# Substitutions in a helical minibinder against a hemerythrin-like protein

Target, a hemerythrin-like metal-binding protein from Eubacteriales: MFKWNENYRTGIEVVDEQHKKLIDIGAKLEDMLYAGDSLDYYDYIMETINELKDYADYHFTFEEKLMREHDYPELEEHRMEHLYFIKRIDRLAMEDIDSRQVSVISETLDFLARWLFSHILNSDMKYADFLKRKSG

Starting binder, 70 residues: QPLSSKEMIRKILHRMFGISIEEGTVEGYDILIDGMDIFLEDADDFNLSEEAQEEIRSIVAELKELRAAQ

The predicted pose of the binder on its target:
């Protein structure tokens, strides 16, 4: 599910590279879920979920700063989508600590991937277009 | 112009329902319920009015009824 597509390219190079890295971390987590049994399977999954959260937080903070510096009018709505994504990852990490089925983790990850791509294609493209017009 | 809490909730619901979650499954309803509960748990972080929170509670109640019917 987590796979880069050229349709995700915003045209802001640093943002596109951060999106690719975020997608790569998600793909790593997907591969672990499909790989099955390994010696430290649970620990690898939890470590990668935390890596995903940390990078998403970094990336969203970067985007929000960029939007704020350019007075993007829909920043608050955009920030709410970021916050929701982070909260969803947090819930996944907390549930994984206690106990859960692999299928529930996999479905939640599929949801997160689809949320992220919808966010990029709709919300990120809007601010990218705004910045292009402002600089033009 | 900032969106009202109601308009923001509608956008989020549209995105959630537009994501491929199999309709009529317990897992699908649980994912939606969990998603809506995040807004209630952290309503201040999302700047949600009391009216918006009441609408979310109503939606959650409906989802729980649909889930229970499975």
């Amino acid at each position: 599910m987590f796979k880069w597509n050229e349709n995700y390219r915003t045209g802001i190079e640093v943002v596109d590279e951060q999106h690719k890295k975020l997608i790569d971390i998600g793909a790593k987590l997907e591969d672990m879920l499909y790989a099955g049994d390994s010696l430290d399977y649970y620990d690898y999954i939890m470590e990668t979920i935390n890596e995903l959260k940390d990078y998403a937080d970094y990336h969203f903070t970067f985007e929000e700063k960029l939007m704020r510096e350019h007075d993007y009018p829909e920043l608050e709505e955009h920030r709410m989508e970021h916050l929701y994504f982070i909260k969803r990852i947090d819930r996944l990490a907390m549930e994984d600590i206690d106990s859960r089925q692999v299928s529930v983790i996999s479905e939640t990850l599929d949801f997160l991937a689809r949320w992220l791509f919808s966010h990029i294609l709709n919300s990120d493209m809007k601010y990218a277009d705004f910045l292009k017009r402002k600089s033009g | 112009q900032p969106l009202s809490s109601k308009e923001m909730i509608r956008k989020i619901l549209h995105r959630m329902f537009g994501i491929s979650i199999e309709e009529g499954t317990v897992e699908g309803y649980d994912i939606l319920i969990d998603g809506m509960d995040i807004f209630l748990e952290d309503a201040d972080d999302f700047n949600l009015s009391e009216e918006a929170q009441e609408e979310i509670r109503s939606i959650v109640a409906e989802l729980k009824e649909l889930r229970a019917a499975q």

The target site was largely helical, with hydrophobic side chains (Met80, Leu83, Tyr84, Phe111, Trp115) set among acidic ones (Glu74, Glu77, Glu81) and basic ones (Lys87, Arg88, Arg91, Arg114). The binder faced it with helices 1 and 2. Below, residues numbered up to 70 belong to the binder, and higher numbers to the target.

All structures and binding effects were computed rather than measured. Each mutant was made from, and compared with, the best design so far, called the incumbent.

## 1. p.Ser4Val and p.Met16Ile

Predicted binding for the p.Ser4Val, p.Met16Ile mutant was stronger than for the start. Loop residue Ser4 had lacked a stable partner, whereas valine lay against target Met80. In helix 1, residue 16 exchanged target Trp115 for Tyr84. Either hydrophobic contact may have helped, and both substitutions were kept.

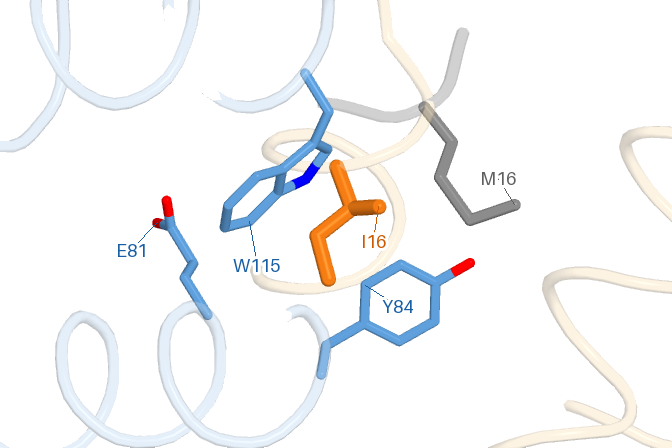
Site of p.Met16Ile, with the old binder overlaid on the new pose, the old side chain gray, the new one orange, and target Glu81, Tyr84 and Trp115 blue. These views use one predicted model apiece and draw its polar contacts as dashes; some don't hold up in repeat predictions, and the text doesn't count them.

## 2. p.Arg15Gly and p.Phe39Tyr

The p.Arg15Gly, p.Phe39Tyr mutant, modelled with the target, was a far weaker binder and was discarded. Arg15 in helix 1 had formed salt bridges with target Glu74 and Glu81 and a hydrogen bond with Ser123; glycine merely grazed Ser118. Tyr39 in helix 2 preserved the contact with Tyr84, making the lost arginine the likelier cause.

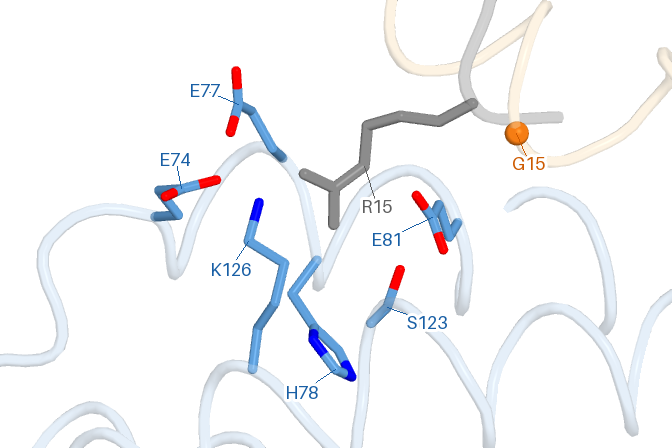
Substitution p.Arg15Gly near target Glu74, Glu81, Ser123 and Lys126.

## 3. p.Gly35Ile

Alone, p.Gly35Ile weakened predicted binding and was rejected. Gly35 in helix 2 had made a backbone hydrogen bond to target Tyr84. Isoleucine instead packed against Tyr84 and Phe111, while binder Ile16 and Phe17 lost contact with Tyr84. The added bulk apparently displaced useful neighbours.

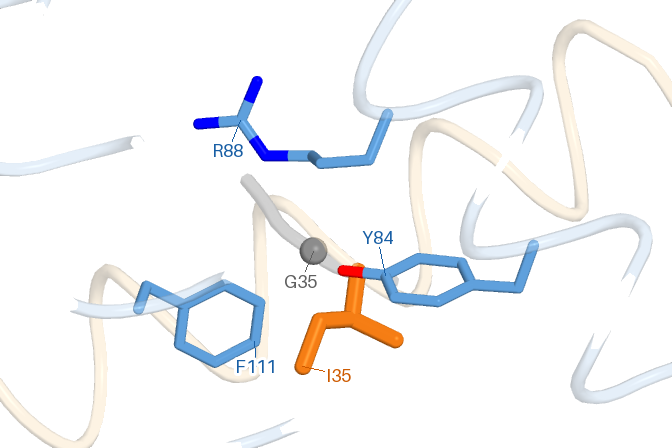
Substitution p.Gly35Ile with target Tyr84, Arg88 and Phe111.

## 4. p.Ile12Val and p.Ile31Phe

With p.Ile12Val and p.Ile31Phe, computed affinity exceeded the incumbent's. Val12 in helix 1 retained target Met80 and added Glu77; Phe31 in helix 2 retained Phe111 and added Arg88. An aromatic ring can suit both another ring and arginine's flat charged group, although its contribution was not isolated. Both substitutions were carried forward.

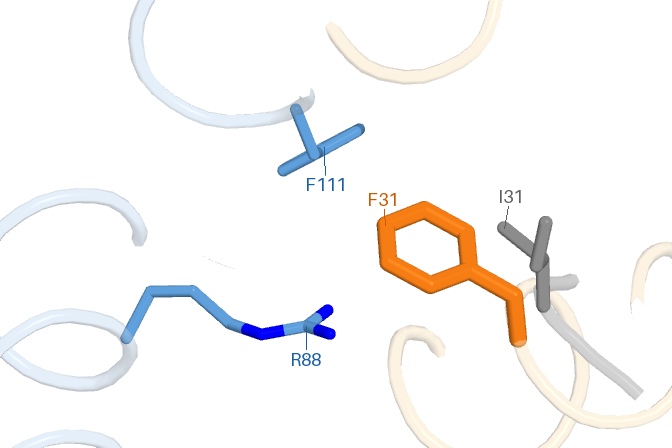
Substitution p.Ile31Phe beside target Arg88 and Phe111.

## 5. p.Asp34Thr and p.Phe46Met

The p.Asp34Thr, p.Phe46Met mutant was modelled as a much weaker binder and was dropped. Both positions lay in helix 2. Residue 34 only brushed target Arg91 in either form. Phe46 had rested against Leu83, Tyr84 and Lys87; methionine gained Met80 but lost Tyr84, suggesting that a flexible chain replaced the ring poorly.

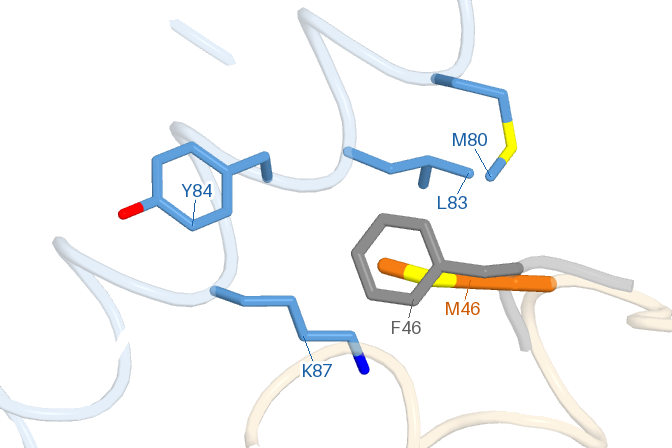
Substitution p.Phe46Met with target Met80, Leu83, Tyr84 and Lys87.

## 6. p.Met8Tyr and p.Ile38Trp

Together, p.Met8Tyr and p.Ile38Trp greatly weakened predicted binding, so the incumbent stood. Tyr8 in helix 1 kept methionine's packing against target Glu77 and Met80 and added hydrogen bonds to the target backbone. Ile38 in helix 2 had spanned Tyr84, Lys87, Arg88 and Arg91; tryptophan reached Phe111 but left Lys87 and Arg91. Binder Ile16 and Phe17 again lost Tyr84, consistent with crowding.

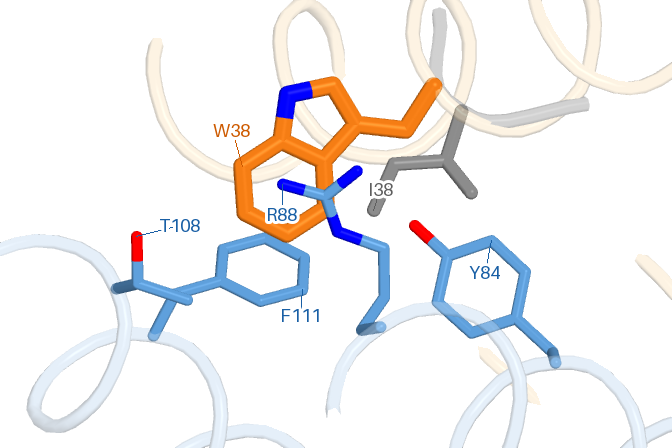
Substitution p.Ile38Trp, with the old binder overlaid on the new pose, near target Tyr84, Arg88, Thr108 and Phe111.

## 7. p.Glu41Lys and p.Phe46Ile

Expected affinity with p.Glu41Lys and p.Phe46Ile was far below the incumbent's. Charge reversal at residue 41 in helix 2 removed a salt bridge to target Arg91. Ile46 held Leu83 but lost Tyr84 and Lys87, and binder Asp45 no longer paired with Lys87. Either substitution could have been responsible, and neither was retained.

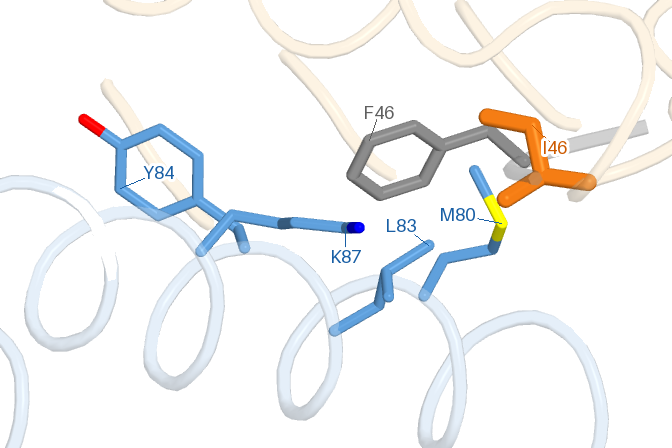
Substitution p.Phe46Ile near target Met80, Leu83, Tyr84 and Lys87.

## 8. p.Arg15Gln and p.Phe46Tyr

In the modelled complex, the p.Arg15Gln, p.Phe46Tyr mutant was a weaker binder, and it was set aside. Neutral Gln15 still touched target Glu81 but could not form arginine's salt bridges. Tyr46 added Met80 and traded packing against Tyr84 for a hydrogen bond to its backbone. The gains apparently did not offset the losses.

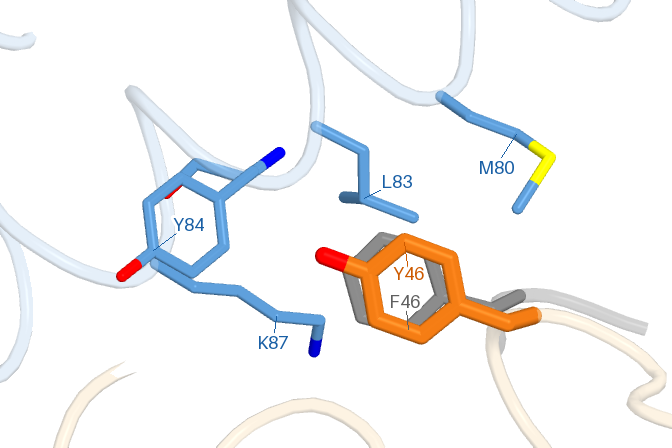
Substitution p.Phe46Tyr beside target Met80, Leu83, Tyr84 and Lys87.

## 9. p.Leu32Ala and p.Leu66Lys

Combining p.Leu32Ala and p.Leu66Lys improved predicted binding, giving a new incumbent. Neither residue 32 in helix 2 nor residue 66 in helix 3 had a persistent target partner, before or after, and binder Ile38 lost its contact with Tyr84. The contacts did not explain the gain.

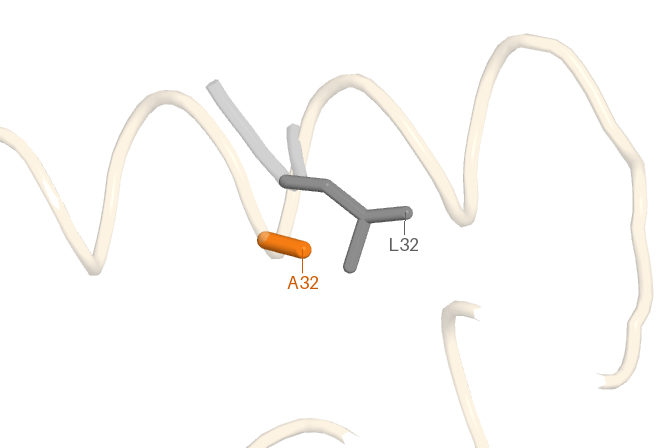
Substitution p.Leu32Ala, with no target residue near enough to draw.

## 10. p.Ile19Pro

Computed binding strength for p.Ile19Pro was higher than for the incumbent, and proline was kept. Either residue at this helix 1 position only skimmed target Ser118. However, binder Ser20 gained a hydrogen bond to target Arg114, Phe31 met the same arginine, and Ile38 regained Tyr84, although Ile16 lost a contact with Trp115. Proline restricts the backbone and may have acted by repositioning other residues.

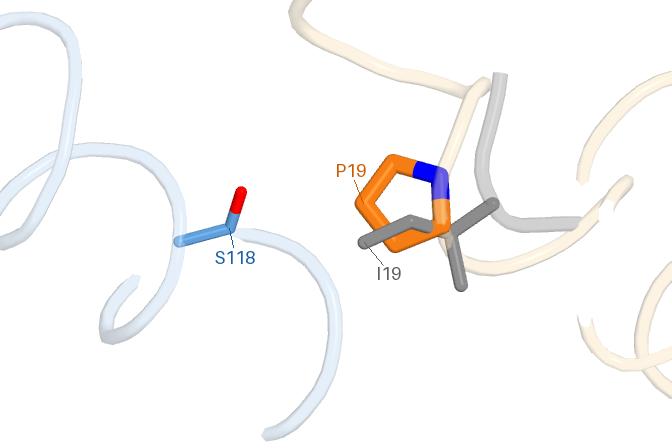
Substitution p.Ile19Pro near target Ser118.

## 11. p.Phe39Ser and p.Asp45Ser

The p.Phe39Ser, p.Asp45Ser mutant was modelled as a weaker binder and was not adopted. Ser39 still touched target Tyr84, even hydrogen-bonding to it, but offered less nonpolar surface. Further along helix 2, Ser45 gave up aspartate's salt bridge to Lys87. Either loss could have mattered.

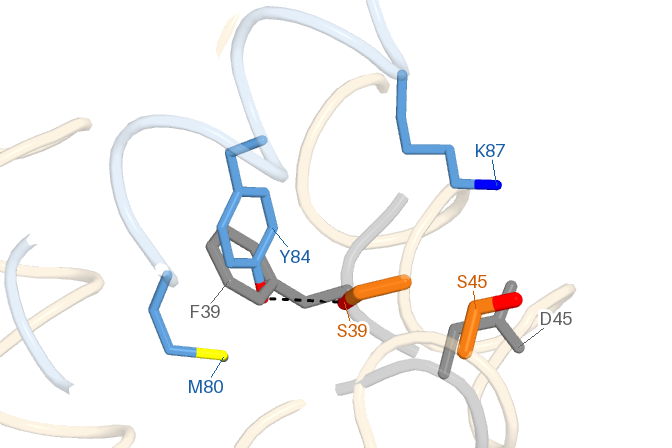
Substitutions p.Phe39Ser and p.Asp45Ser with target Met80, Tyr84 and Lys87.

## 12. p.Phe31Tyr and p.Phe39Ile

Jointly, p.Phe31Tyr and p.Phe39Ile had little effect on predicted binding, and the incumbent remained. Tyr31 preserved the ring's contacts with target Phe111 and Arg114 and added Arg88, while Ile39 still met Tyr84. Both positions seemed to tolerate chemically similar replacements.

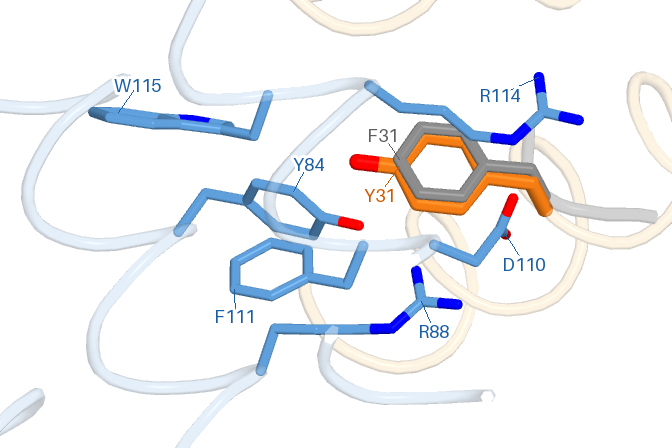
Substitution p.Phe31Tyr among target Tyr84, Arg88, Phe111 and Arg114.

## 13. p.Arg15Gln and p.Phe17Thr

Predicted affinity with p.Arg15Gln and p.Phe17Thr was lower than the incumbent's, so both were rejected. Glutamine again forfeited the salt bridges to target Glu74 and Glu81, though it hydrogen-bonded to Ser118. In the same helix, the smaller Thr17 lost phenylalanine's contact with Tyr84. The two effects could not be separated.

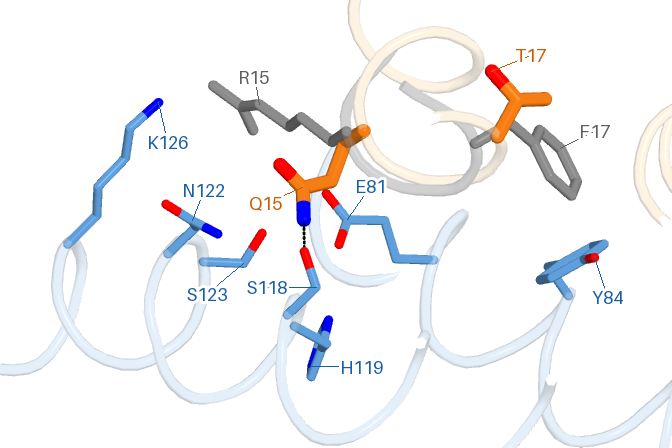
Substitutions p.Arg15Gln and p.Phe17Thr near target Glu81, Tyr84, Ser118 and Lys126.

## 14. p.Met8Phe

The p.Met8Phe mutant, modelled with the target, bound about as well as the incumbent, which was retained. Phenylalanine covered target Glu76, Glu77 and Met80, just as methionine had. Binder Phe39 and Phe46 also reached Met80, without evident benefit.

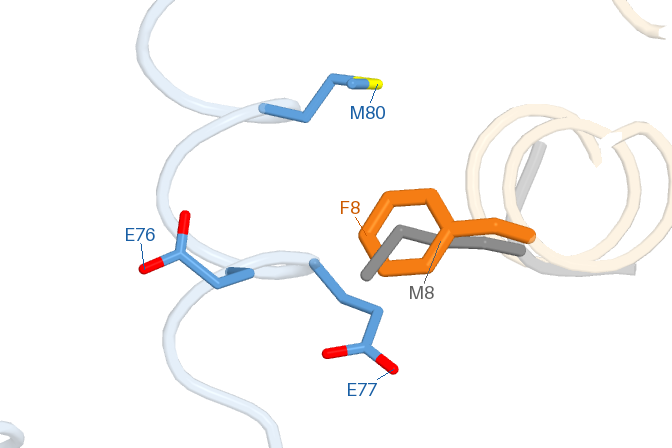
Substitution p.Met8Phe beside target Glu76, Glu77 and Met80.

## 15. p.Glu27Leu and p.Gly35Leu

Introducing p.Glu27Leu and p.Gly35Leu into helix 2 sharply weakened computed binding, and neither was kept. Residue 27 lost a marginal contact with target Arg114. Gly35 had only grazed Tyr84, whereas leucine pressed against Arg88 and Phe111, and binder Ser20 and Phe31 disengaged from Arg114. As with isoleucine, bulk at position 35 probably disturbed the surrounding fit.

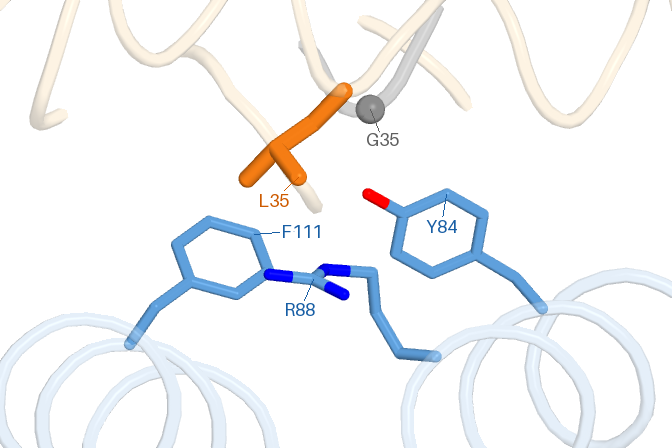
Substitution p.Gly35Leu with target Tyr84, Arg88 and Phe111.

## 16. p.Ile16Phe and p.Phe46Ile

Expected binding strength with p.Ile16Phe and p.Phe46Ile was far lower than for the incumbent, which stayed. Phe16 kept target Glu81 and Tyr84 and added Trp115, Ser118 and His119, but binder Met8 and Val12 lost Met80. Ile46 scarcely reached the target. Displacement of helix 1, loss of the ring at 46, or both may have been responsible.

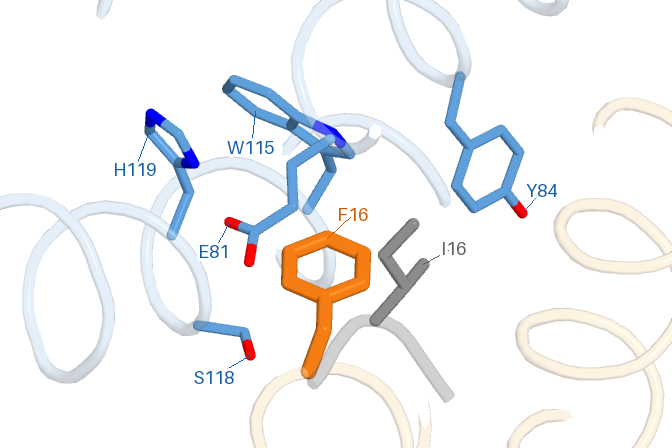
Substitution p.Ile16Phe among target Glu81, Tyr84, Trp115, Ser118 and His119.

## The final design and the target's preferences

Best overall was mutant 10: QPLVSKEMIRKVLHRIFGPSIEEGTVEGYDFAIDGMDIFLEDADDFNLSEEAQEEIRSIVAELKEKRAAQ

It carried p.Ser4Val, p.Ile12Val, p.Met16Ile, p.Ile19Pro, p.Ile31Phe, p.Leu32Ala and p.Leu66Lys. It was predicted to bind far better than the start, with a confidently modelled interface.

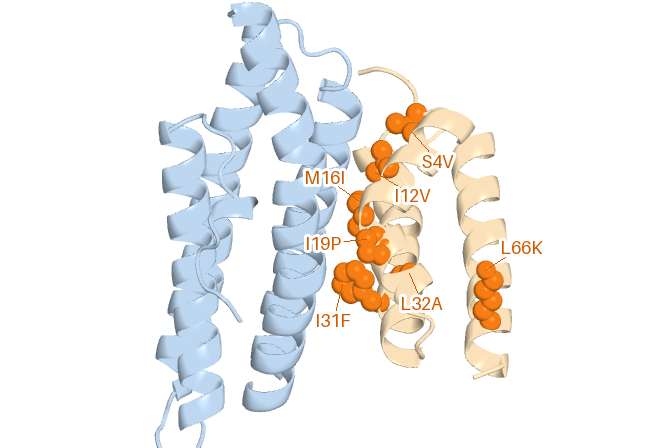
The final complex, with the target pale blue, the binder pale orange and side chains differing from the start as orange spheres.

The predictions favored a hydrophobic binder face: Val4, Met8 and Val12 against target Met80; Ile16, Phe17, Ile38, Phe39 and Phe46 around Tyr84; and an aromatic residue 31 against Phe111 and Arg114. Complementary charges bordered it, with binder Arg15 facing Glu74 and Glu81, Glu41 facing Arg91, and Asp42 and Asp45 facing Lys87. Proline was preferred to isoleucine at 19, while positions 8 and 39 tolerated some hydrophobic alternatives.

The predictions argued against replacing Gly35 with a bulky side chain. On the less direct evidence of double mutants, they also disfavored tryptophan at 38, replacing Phe46, and giving up the salt bridges at 15, 41 or 45.